# Designing a binder for a Stage 0 sporulation protein A homolog

A methionine stands out near the end of a target helix, beside a run of leucines, with a cluster of glutamates at the helix's other end. This surface belongs to a Stage 0 sporulation protein A homolog from Clostridiaceae. Every structure and outcome here is computed, and none comes from an experiment.

The target sequence is: MSVILIIEDEEPIRELIKLNLDMVGYEILEACDGDEALHYINNHKIDLALLDIMLPKQDGYQLLPQILKKNIPTIMLTAKDGLKDKVKGLDMGADDYITKPFEAVELLARIKSVLRRSEKEKIKVRMDDIEICLEEWKVLKDGKEMDLTYKEFDLLRLLIENKGTAMSRERLLELVWGYEFEGNTRTVDMHIQRLRNKLGTDKIKTIYKVGYRMEG

The starting design, a 94-residue minibinder, is: DEEELRILRMALSAFTNILIFFRQDLRDDDDYRRYHDDDPDDDRPRRRRRIRRARRYARMLINIFKKYLSEDTREELIEELKEEVEEVIEELLE

This is the structural model for those sequences.
């Protein structure tokens, strides 16, 4: 069940958005100003935010960076079809925009599209203090990006994709280095040792007479 | 004026979306019955739940019309919405 935060001070617009989202099964949180929005963002899991540019006390452009810091995909609601406002919001990192008045089917389609893209970008695997971002080709340790070679990352990816299953040295060599590689399986052992050292993990297990396995 | 027209356009879009949503449920229900040869009596609770949902969302939209649209505009829309939703409900009972 995806949770949508509606940040909109105009009650009729907020109620119409809520009706359409509730009908298709979204869970809804509502904020009429920036203070309420920040409260929800800091205290609830939110999968997507709908953010009106024109809010009382604090305009939407001031609020947007704070929402994005929480890794919440955001669609901007704008009253005008002005190119400047669209470019500004997108340059600041908004995922999409929609102009009021909007069609309900357009709003629903844009929400679905953004949620689909965000889910693909958030394919993350966690292993103790290590975060592996498969789509971004990044590994973080305690929030700091680690410097892995392409072969080291590819080897790690294969172990994660086959978690719980022992993979032979020969199969790892084929999949990472290819059939044309003239080296031997010692190349796999060396790279496994490098991964263990860089990651500081004991989750990559040596399986006697078989190969290597990623534990859970 | 301009603000009321904006609200009206979005309200009409919500109206249309309610009708589309529940008419699509009718087609999906027909496909489900042809594809899954279940007990026909099992469909009655599902149909009643769909009717209750349709009436609930129609009532929610009517309340929005009453609250935010001018008297002349809302009376015509409310009557039209009631007629269209009851038509969808009759299709569900067939």

Two binder helices face the site. Each candidate carries changes to the binder and is compared with the reference, the best design so far.

## The glutamates and the central groove

If we put glutamate in place of Lys67, does the binder hold on any differently? Yes, it is predicted to lose much of its hold. Lys67, on the second helix, forms salt bridges with the target's Glu11 and Glu15. The candidate has no reliable pose, probably because attraction turns into repulsion.

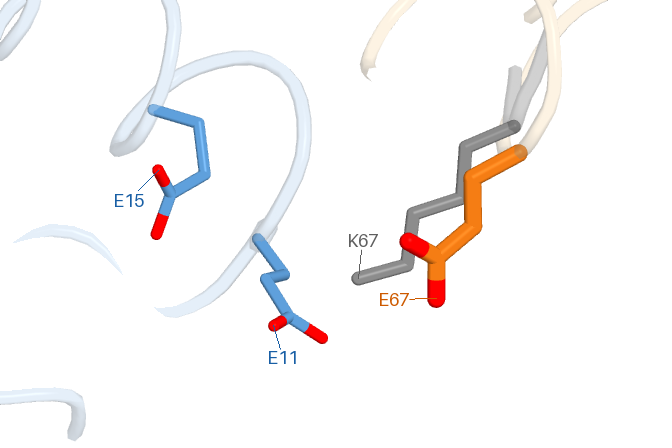
Glutamate in place of Lys67 near the target's Glu11 and Glu15, with the old side chain gray, the new one orange and target residues blue. Only one of the repeated predictions is pictured each time, with dashes for its possible hydrogen bonds; the text goes by what most predictions agree on, which may be fewer bonds.

With arginine in place of Met10, valine in place of Asn17 and aspartate in place of Tyr57, is binding more or less avid? Far less, the prediction suggests. In the reference, Met10 rests against the target's Ile13, Pro101 and Phe102, while Asn17 and Tyr57 hydrogen-bond to its Asn20 and Asp22, respectively. No dependable arrangement emerges, and we cannot yet apportion blame.

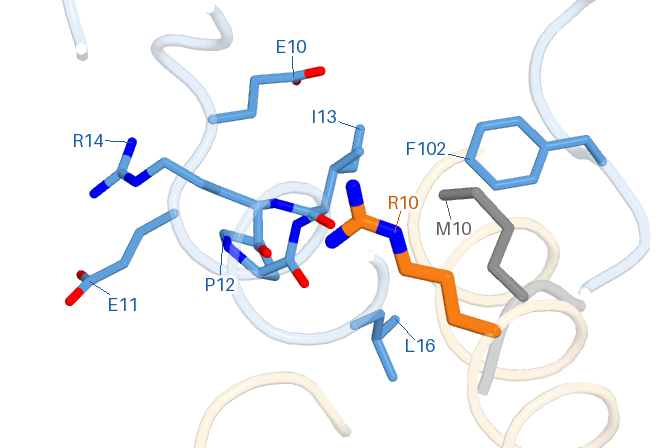
Arginine in place of Met10, overlaid on the earlier pose near the target's Ile13, Leu16 and Phe102.

Which way does affinity move with valine in place of Ala11, serine in place of Asn17 and serine in place of Tyr68? Predicted affinity drops steeply. Ala11 normally meets the target's Leu16, and Tyr68 hydrogen-bonds to its Glu11 and Glu15. Serine may be too short to replace either polar residue, but the candidate's placement is uncertain.

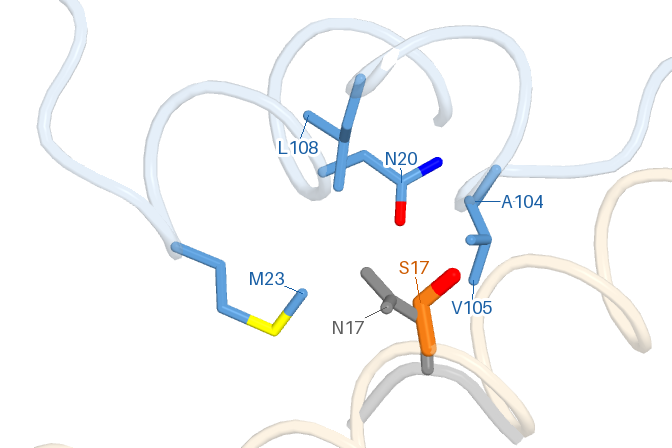
Serine in place of Asn17 near the target's Asn20, Met23 and Ala104.

If we use only arginine in place of Met10, do we lose affinity? Yes, computed affinity falls sharply, and no convincing pose remains. This change suffices by itself, presumably because it forces a charge into the hydrophobic groove formed by the target's Ile13, Pro101 and Phe102.

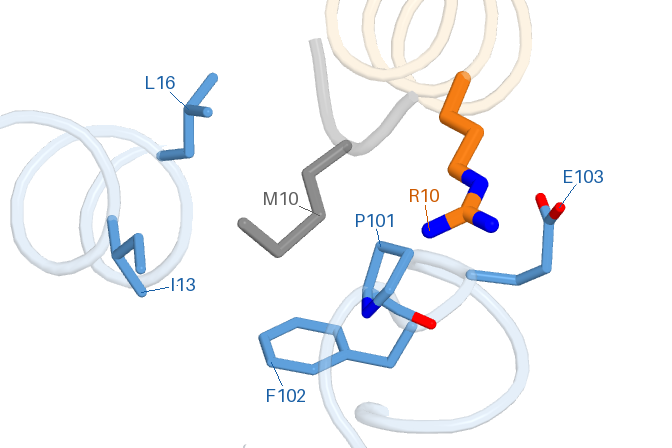
Arginine in place of Met10, overlaid on the earlier pose beside the target's Ile13, Pro101 and Phe102.

## The hydrophobic ridge and its flanks

Does a candidate with histidine in place of Phe21, valine in place of Leu61 and histidine in place of Tyr68 bind less well than the reference? Yes, far less well in the model. Phe21 covers the target's Met23 and Val24, Leu61 its Leu19, and Tyr68 its Pro12. Smaller or more polar replacements could weaken all these contacts, though no trustworthy pose shows how.

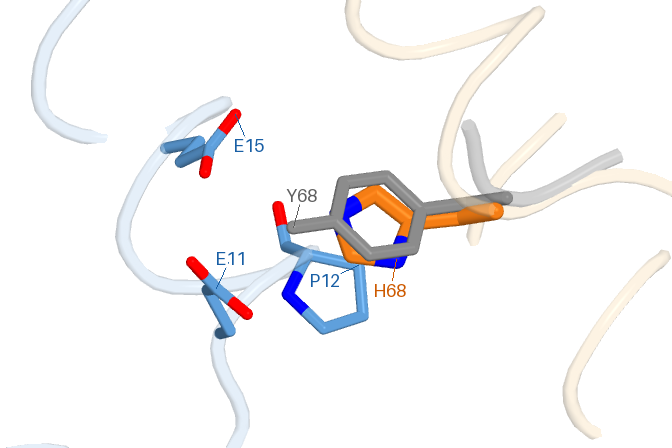
Histidine in place of Tyr68, overlaid on the earlier pose near the target's Glu11, Pro12 and Glu15.

Would valine in place of Phe21 be worth keeping? Not especially; predicted binding barely changes. Valine gives up the target's Val24 but still reaches its Met23, which the binder's Asn17 now touches too. The ring seems dispensable, though the reference keeps it.

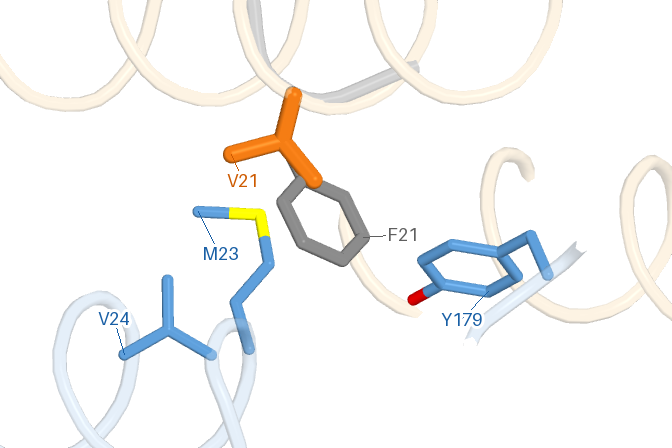
Valine in place of Phe21, with the old binder overlaid on the new pose near the target's Met23 and Val24.

With tyrosine in place of Arg6, valine in place of Ala11 and tyrosine in place of Phe21, does the grip differ? Yes, the modelled grip is much weaker. Tyr21 adds a hydrogen bond to the backbone of the target's Met23, and Val11 still meets its Leu16. However, position 6 loses its salt bridge to the target's Glu10, Arg9 leaves the target's Pro101, and Tyr57 loses a backbone hydrogen bond. Crowding is possible, but no single cause is isolated.

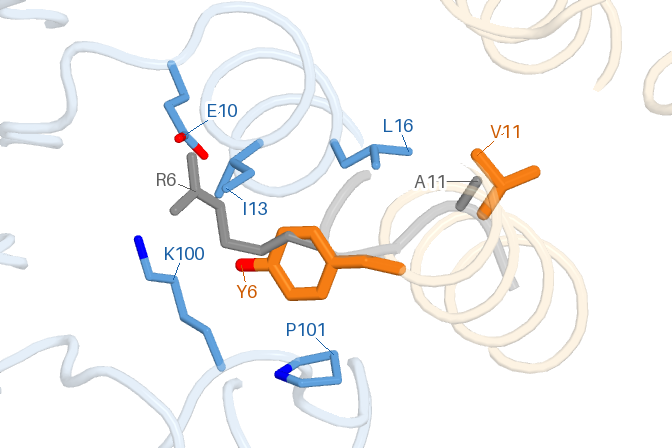
Tyrosine in place of Arg6 and valine in place of Ala11, with the old binder overlaid on the new pose near the target's Glu10, Leu16 and Pro101.

After asparagine in place of Ile18, is binding more or less avid? Much less, by this prediction. Ile18, on the first helix, lies against the target's Leu19 and Met23. The candidate finds no assured position, suggesting that a polar amide suits this greasy ridge poorly.

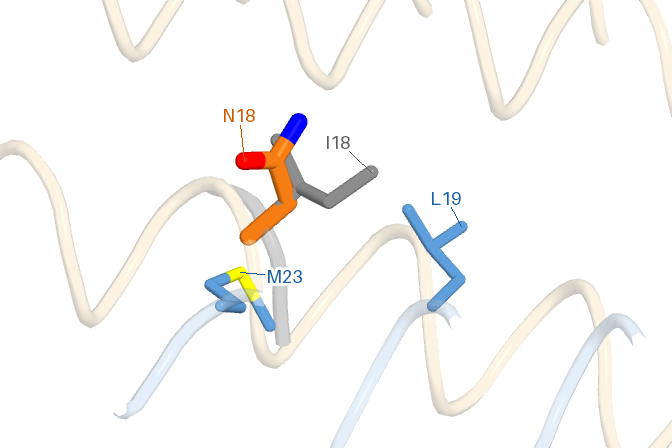
Asparagine in place of Ile18 beside the target's Leu19 and Met23.

Where does affinity go with leucine in place of Ala14, leucine in place of Phe21 and phenylalanine in place of Tyr68? Far downward, as computed, with no credible pose. Ala14 only grazes the target's Leu16, Asn20 and Ala104, so leucine may not fit there. Position 68 also loses its hydrogen-bonding hydroxyl, which confounds that explanation.

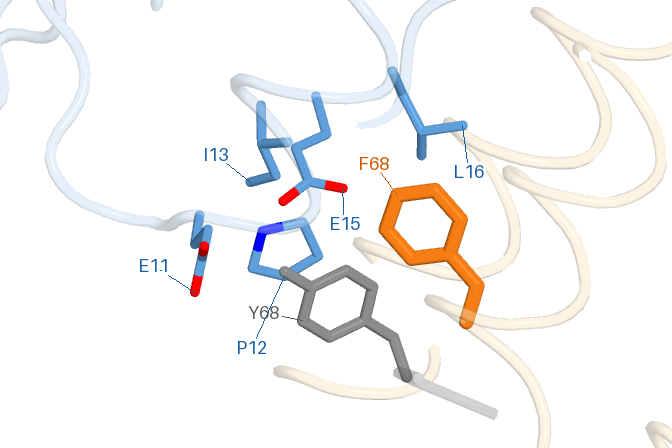
Phenylalanine in place of Tyr68, overlaid on the earlier pose near the target's Glu11, Pro12 and Glu15.

## The binder's loop and the rim of the site

Does phenylalanine in place of Tyr32 cost us affinity? No, predicted affinity rises, and this candidate becomes the reference. Neither residue at this loop position touches the target consistently, so the contacts do not explain the gain.

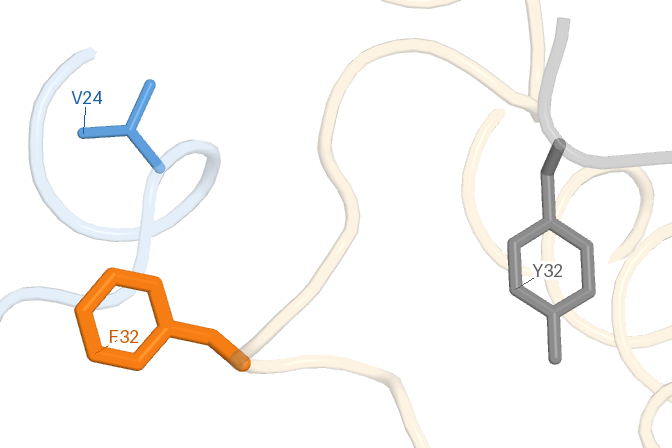
Phenylalanine in place of Tyr32, with the old binder overlaid on the new pose and the target's Val24 shown.

Does a candidate with valine in place of Arg6, lysine in place of Arg9 and arginine in place of Tyr35 bind less well? No, it is predicted to bind better, and all three changes join the reference. Val6 gives up the salt bridge to the target's Glu10 but escapes the like charge of its Lys100. Val6 and Lys9 both touch the target's Pro101, although Lys9 sits near its positive Lys80. Arg35, in the loop, makes no lasting contact. The credit belongs to the set.

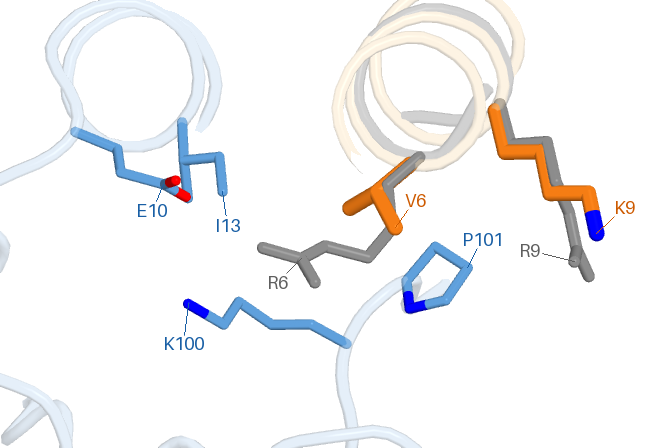
Valine in place of Arg6 and lysine in place of Arg9 near the target's Glu10, Lys100 and Pro101.

Would phenylalanine in place of Tyr68, alone, be worth adopting? No, modelled binding declines. The ring still lies on the target's Glu11 and Pro12, but the hydrogen bonds to its Glu11 and Glu15 vanish, and the binder's Phe22 leaves the target's Met23. The hydroxyl appears to matter.

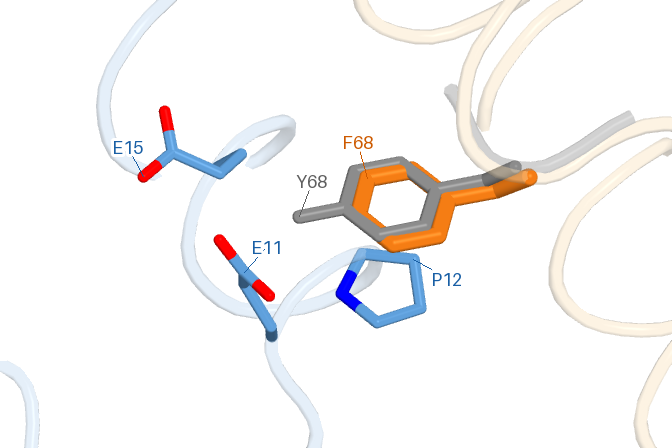
Phenylalanine in place of Tyr68 beside the target's Glu11, Pro12 and Glu15.

## Along the first helix

With histidine in place of Glu3, methionine in place of Ile7 and tryptophan in place of Ile18, does the binder hold on differently? Yes, its predicted hold is far weaker. His3 replaces a repulsion with a hydrogen bond to the target's Glu10, and Met7 reaches the target's Leu16 as well as its Pro12. Yet Trp18 loses the target's Leu19, and Tyr68 no longer packs against its Glu11. Tryptophan may be too bulky, though it is not tested alone.

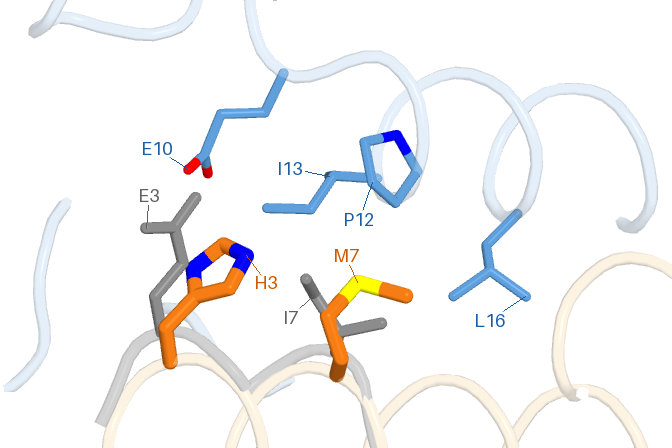
Methionine in place of Ile7 and histidine in place of Glu3 near the target's Glu10, Pro12 and Leu16.

Is binding more or less avid with lysine in place of Glu3, leucine in place of Met10 and phenylalanine in place of Ser13? Far less, the calculation suggests. Lys3 gains a salt bridge to the target's Glu10, but the binder shifts. Leu10 leaves the target's Ile13 and Pro101, and Phe13 lacks serine's hydrogen bonds to the target's Glu103 and Ala104 backbone. Asn17 and Ile18 also lose partners. New hydrophobic contacts apparently fail to compensate.

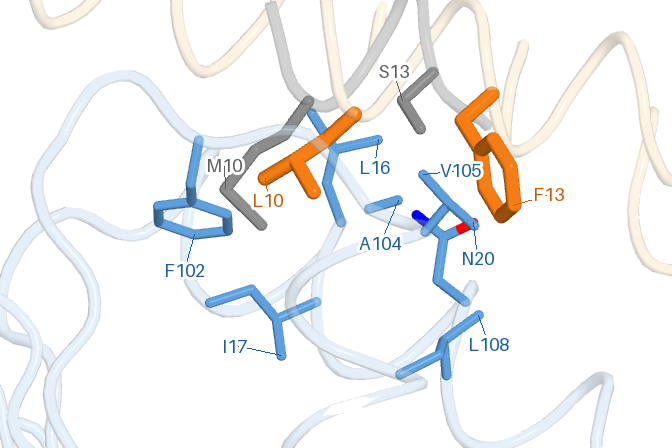
Leucine in place of Met10 and phenylalanine in place of Ser13, with the old binder overlaid on the new pose near the target's Leu16, Phe102 and Ala104.

Which way does affinity move with glutamate in place of Ala14, lysine in place of Phe22 and phenylalanine in place of Tyr57? Sharply down in the prediction, leaving the pose unresolved. Charges arrive at two positions that face the target's Leu16 and Met23, while Tyr57 loses the hydroxyl it can offer the target's Asp22. Any of these could contribute.

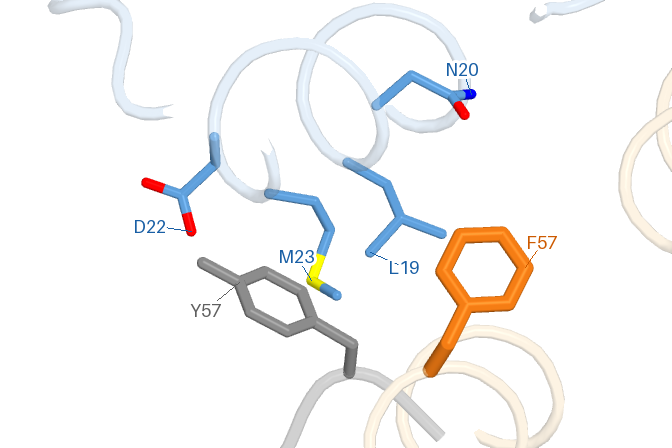
Phenylalanine in place of Tyr57 near the target's Leu19, Asp22 and Met23.

Do we lose affinity with serine in place of Ala14? No, computed affinity is about the same, and the reference stays. Serine adds a hydrogen bond to the target's Asn20, while the binder's Lys67 loses its salt bridge to the target's Glu11. A small polar group seems to fit without any net benefit.

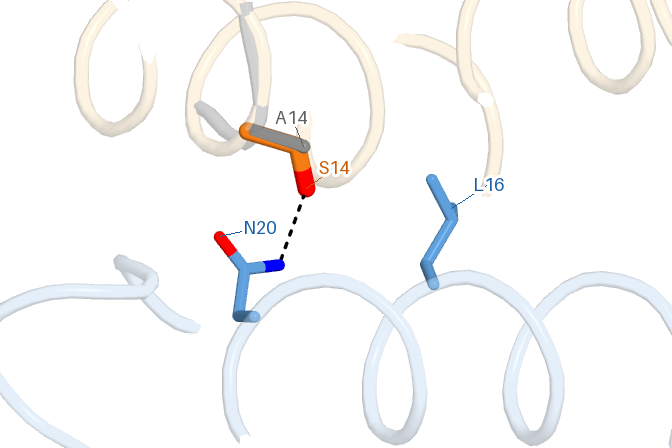
Serine in place of Ala14 beside the target's Leu16 and Asn20.

## The aromatic contacts

Does the candidate with asparagine in place of Tyr68 bind less well? Yes, less well as modelled. Asparagine touches the target's Pro12 but bonds to neither of its neighbouring glutamates. Taken with the phenylalanine result, this suggests that the position needs both reach and a hydrogen-bond donor.

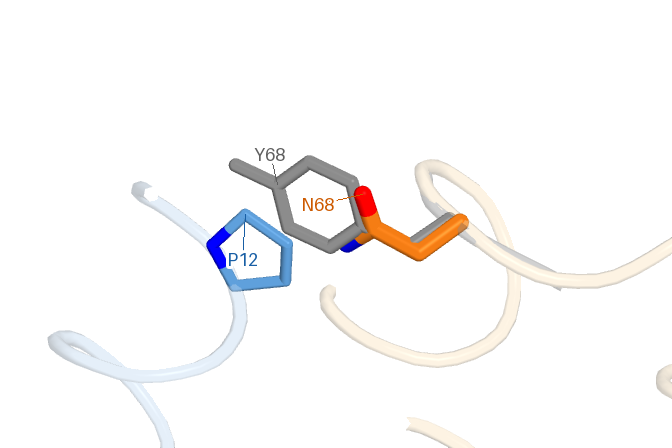
Asparagine in place of Tyr68, with the old binder overlaid on the new pose near the target's Pro12.

Would tryptophan in place of Phe21, tyrosine in place of Phe22 and phenylalanine in place of Tyr68 be worth keeping? No, predicted binding declines greatly. Trp21 still covers the target's Met23 and Val24, but Tyr22 has no stable contact, and Phe68 again lacks the hydrogen bonds. The drop exceeds that with Phe68 alone, so the other changes probably add to it.

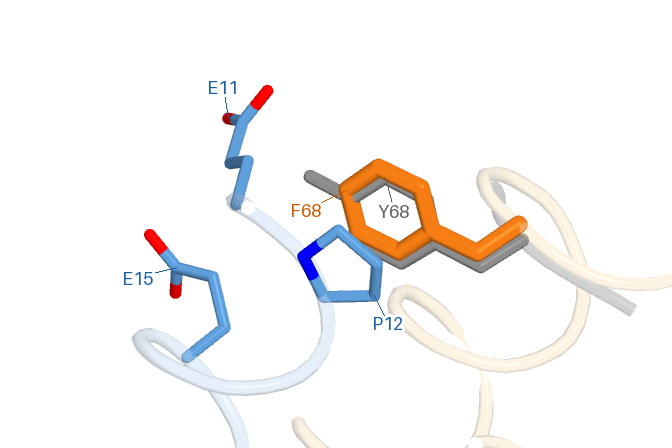
Phenylalanine in place of Tyr68 near the target's Glu11, Pro12 and Glu15.

## What the target wants

The best design carries valine in place of Arg6, lysine in place of Arg9, phenylalanine in place of Tyr32 and arginine in place of Tyr35. It is predicted to bind far better than the start, with a confidently modelled interface.

Its sequence is: DEEELVILKMALSAFTNILIFFRQDLRDDDDFRRRHDDDPDDDRPRRRRRIRRARRYARMLINIFKKYLSEDTREELIEELKEEVEEVIEELLE

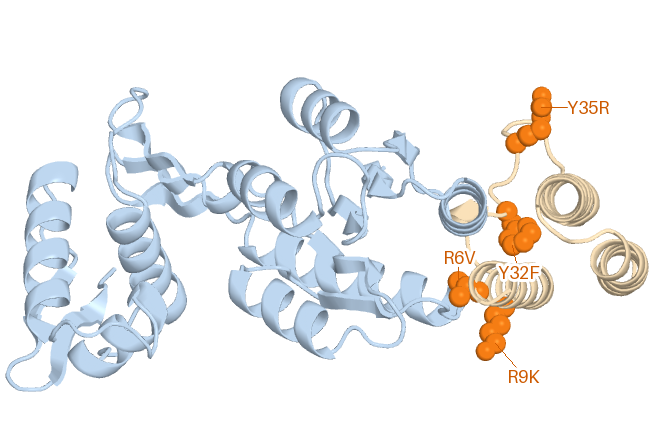
The final complex, with the target pale blue, the binder pale orange and side chains that differ from the start as orange spheres.

The predictions favor hydrophobic side chains at the centre: the binder's Met10 against the target's Ile13, Pro101 and Phe102, and its Ile18 against the target's Leu19 and Met23. The target's Glu11 and Glu15 are best served by a positive Lys67 and by Tyr68, with both ring and hydroxyl.

The binder's Ser13, Asn17 and Tyr57 supply further hydrogen bonds, though none is tested alone. Position 14 accepts alanine or serine, and position 21 phenylalanine or valine. The gains come from changes at the rim and in the loop, for reasons the contacts leave largely open.

The predictions argue against arginine at 10, asparagine at 18, negative charge at 67, and shortening Tyr68 or removing its hydroxyl. They also caution against counting on an added hydrogen bond or salt bridge when the central packing is disturbed.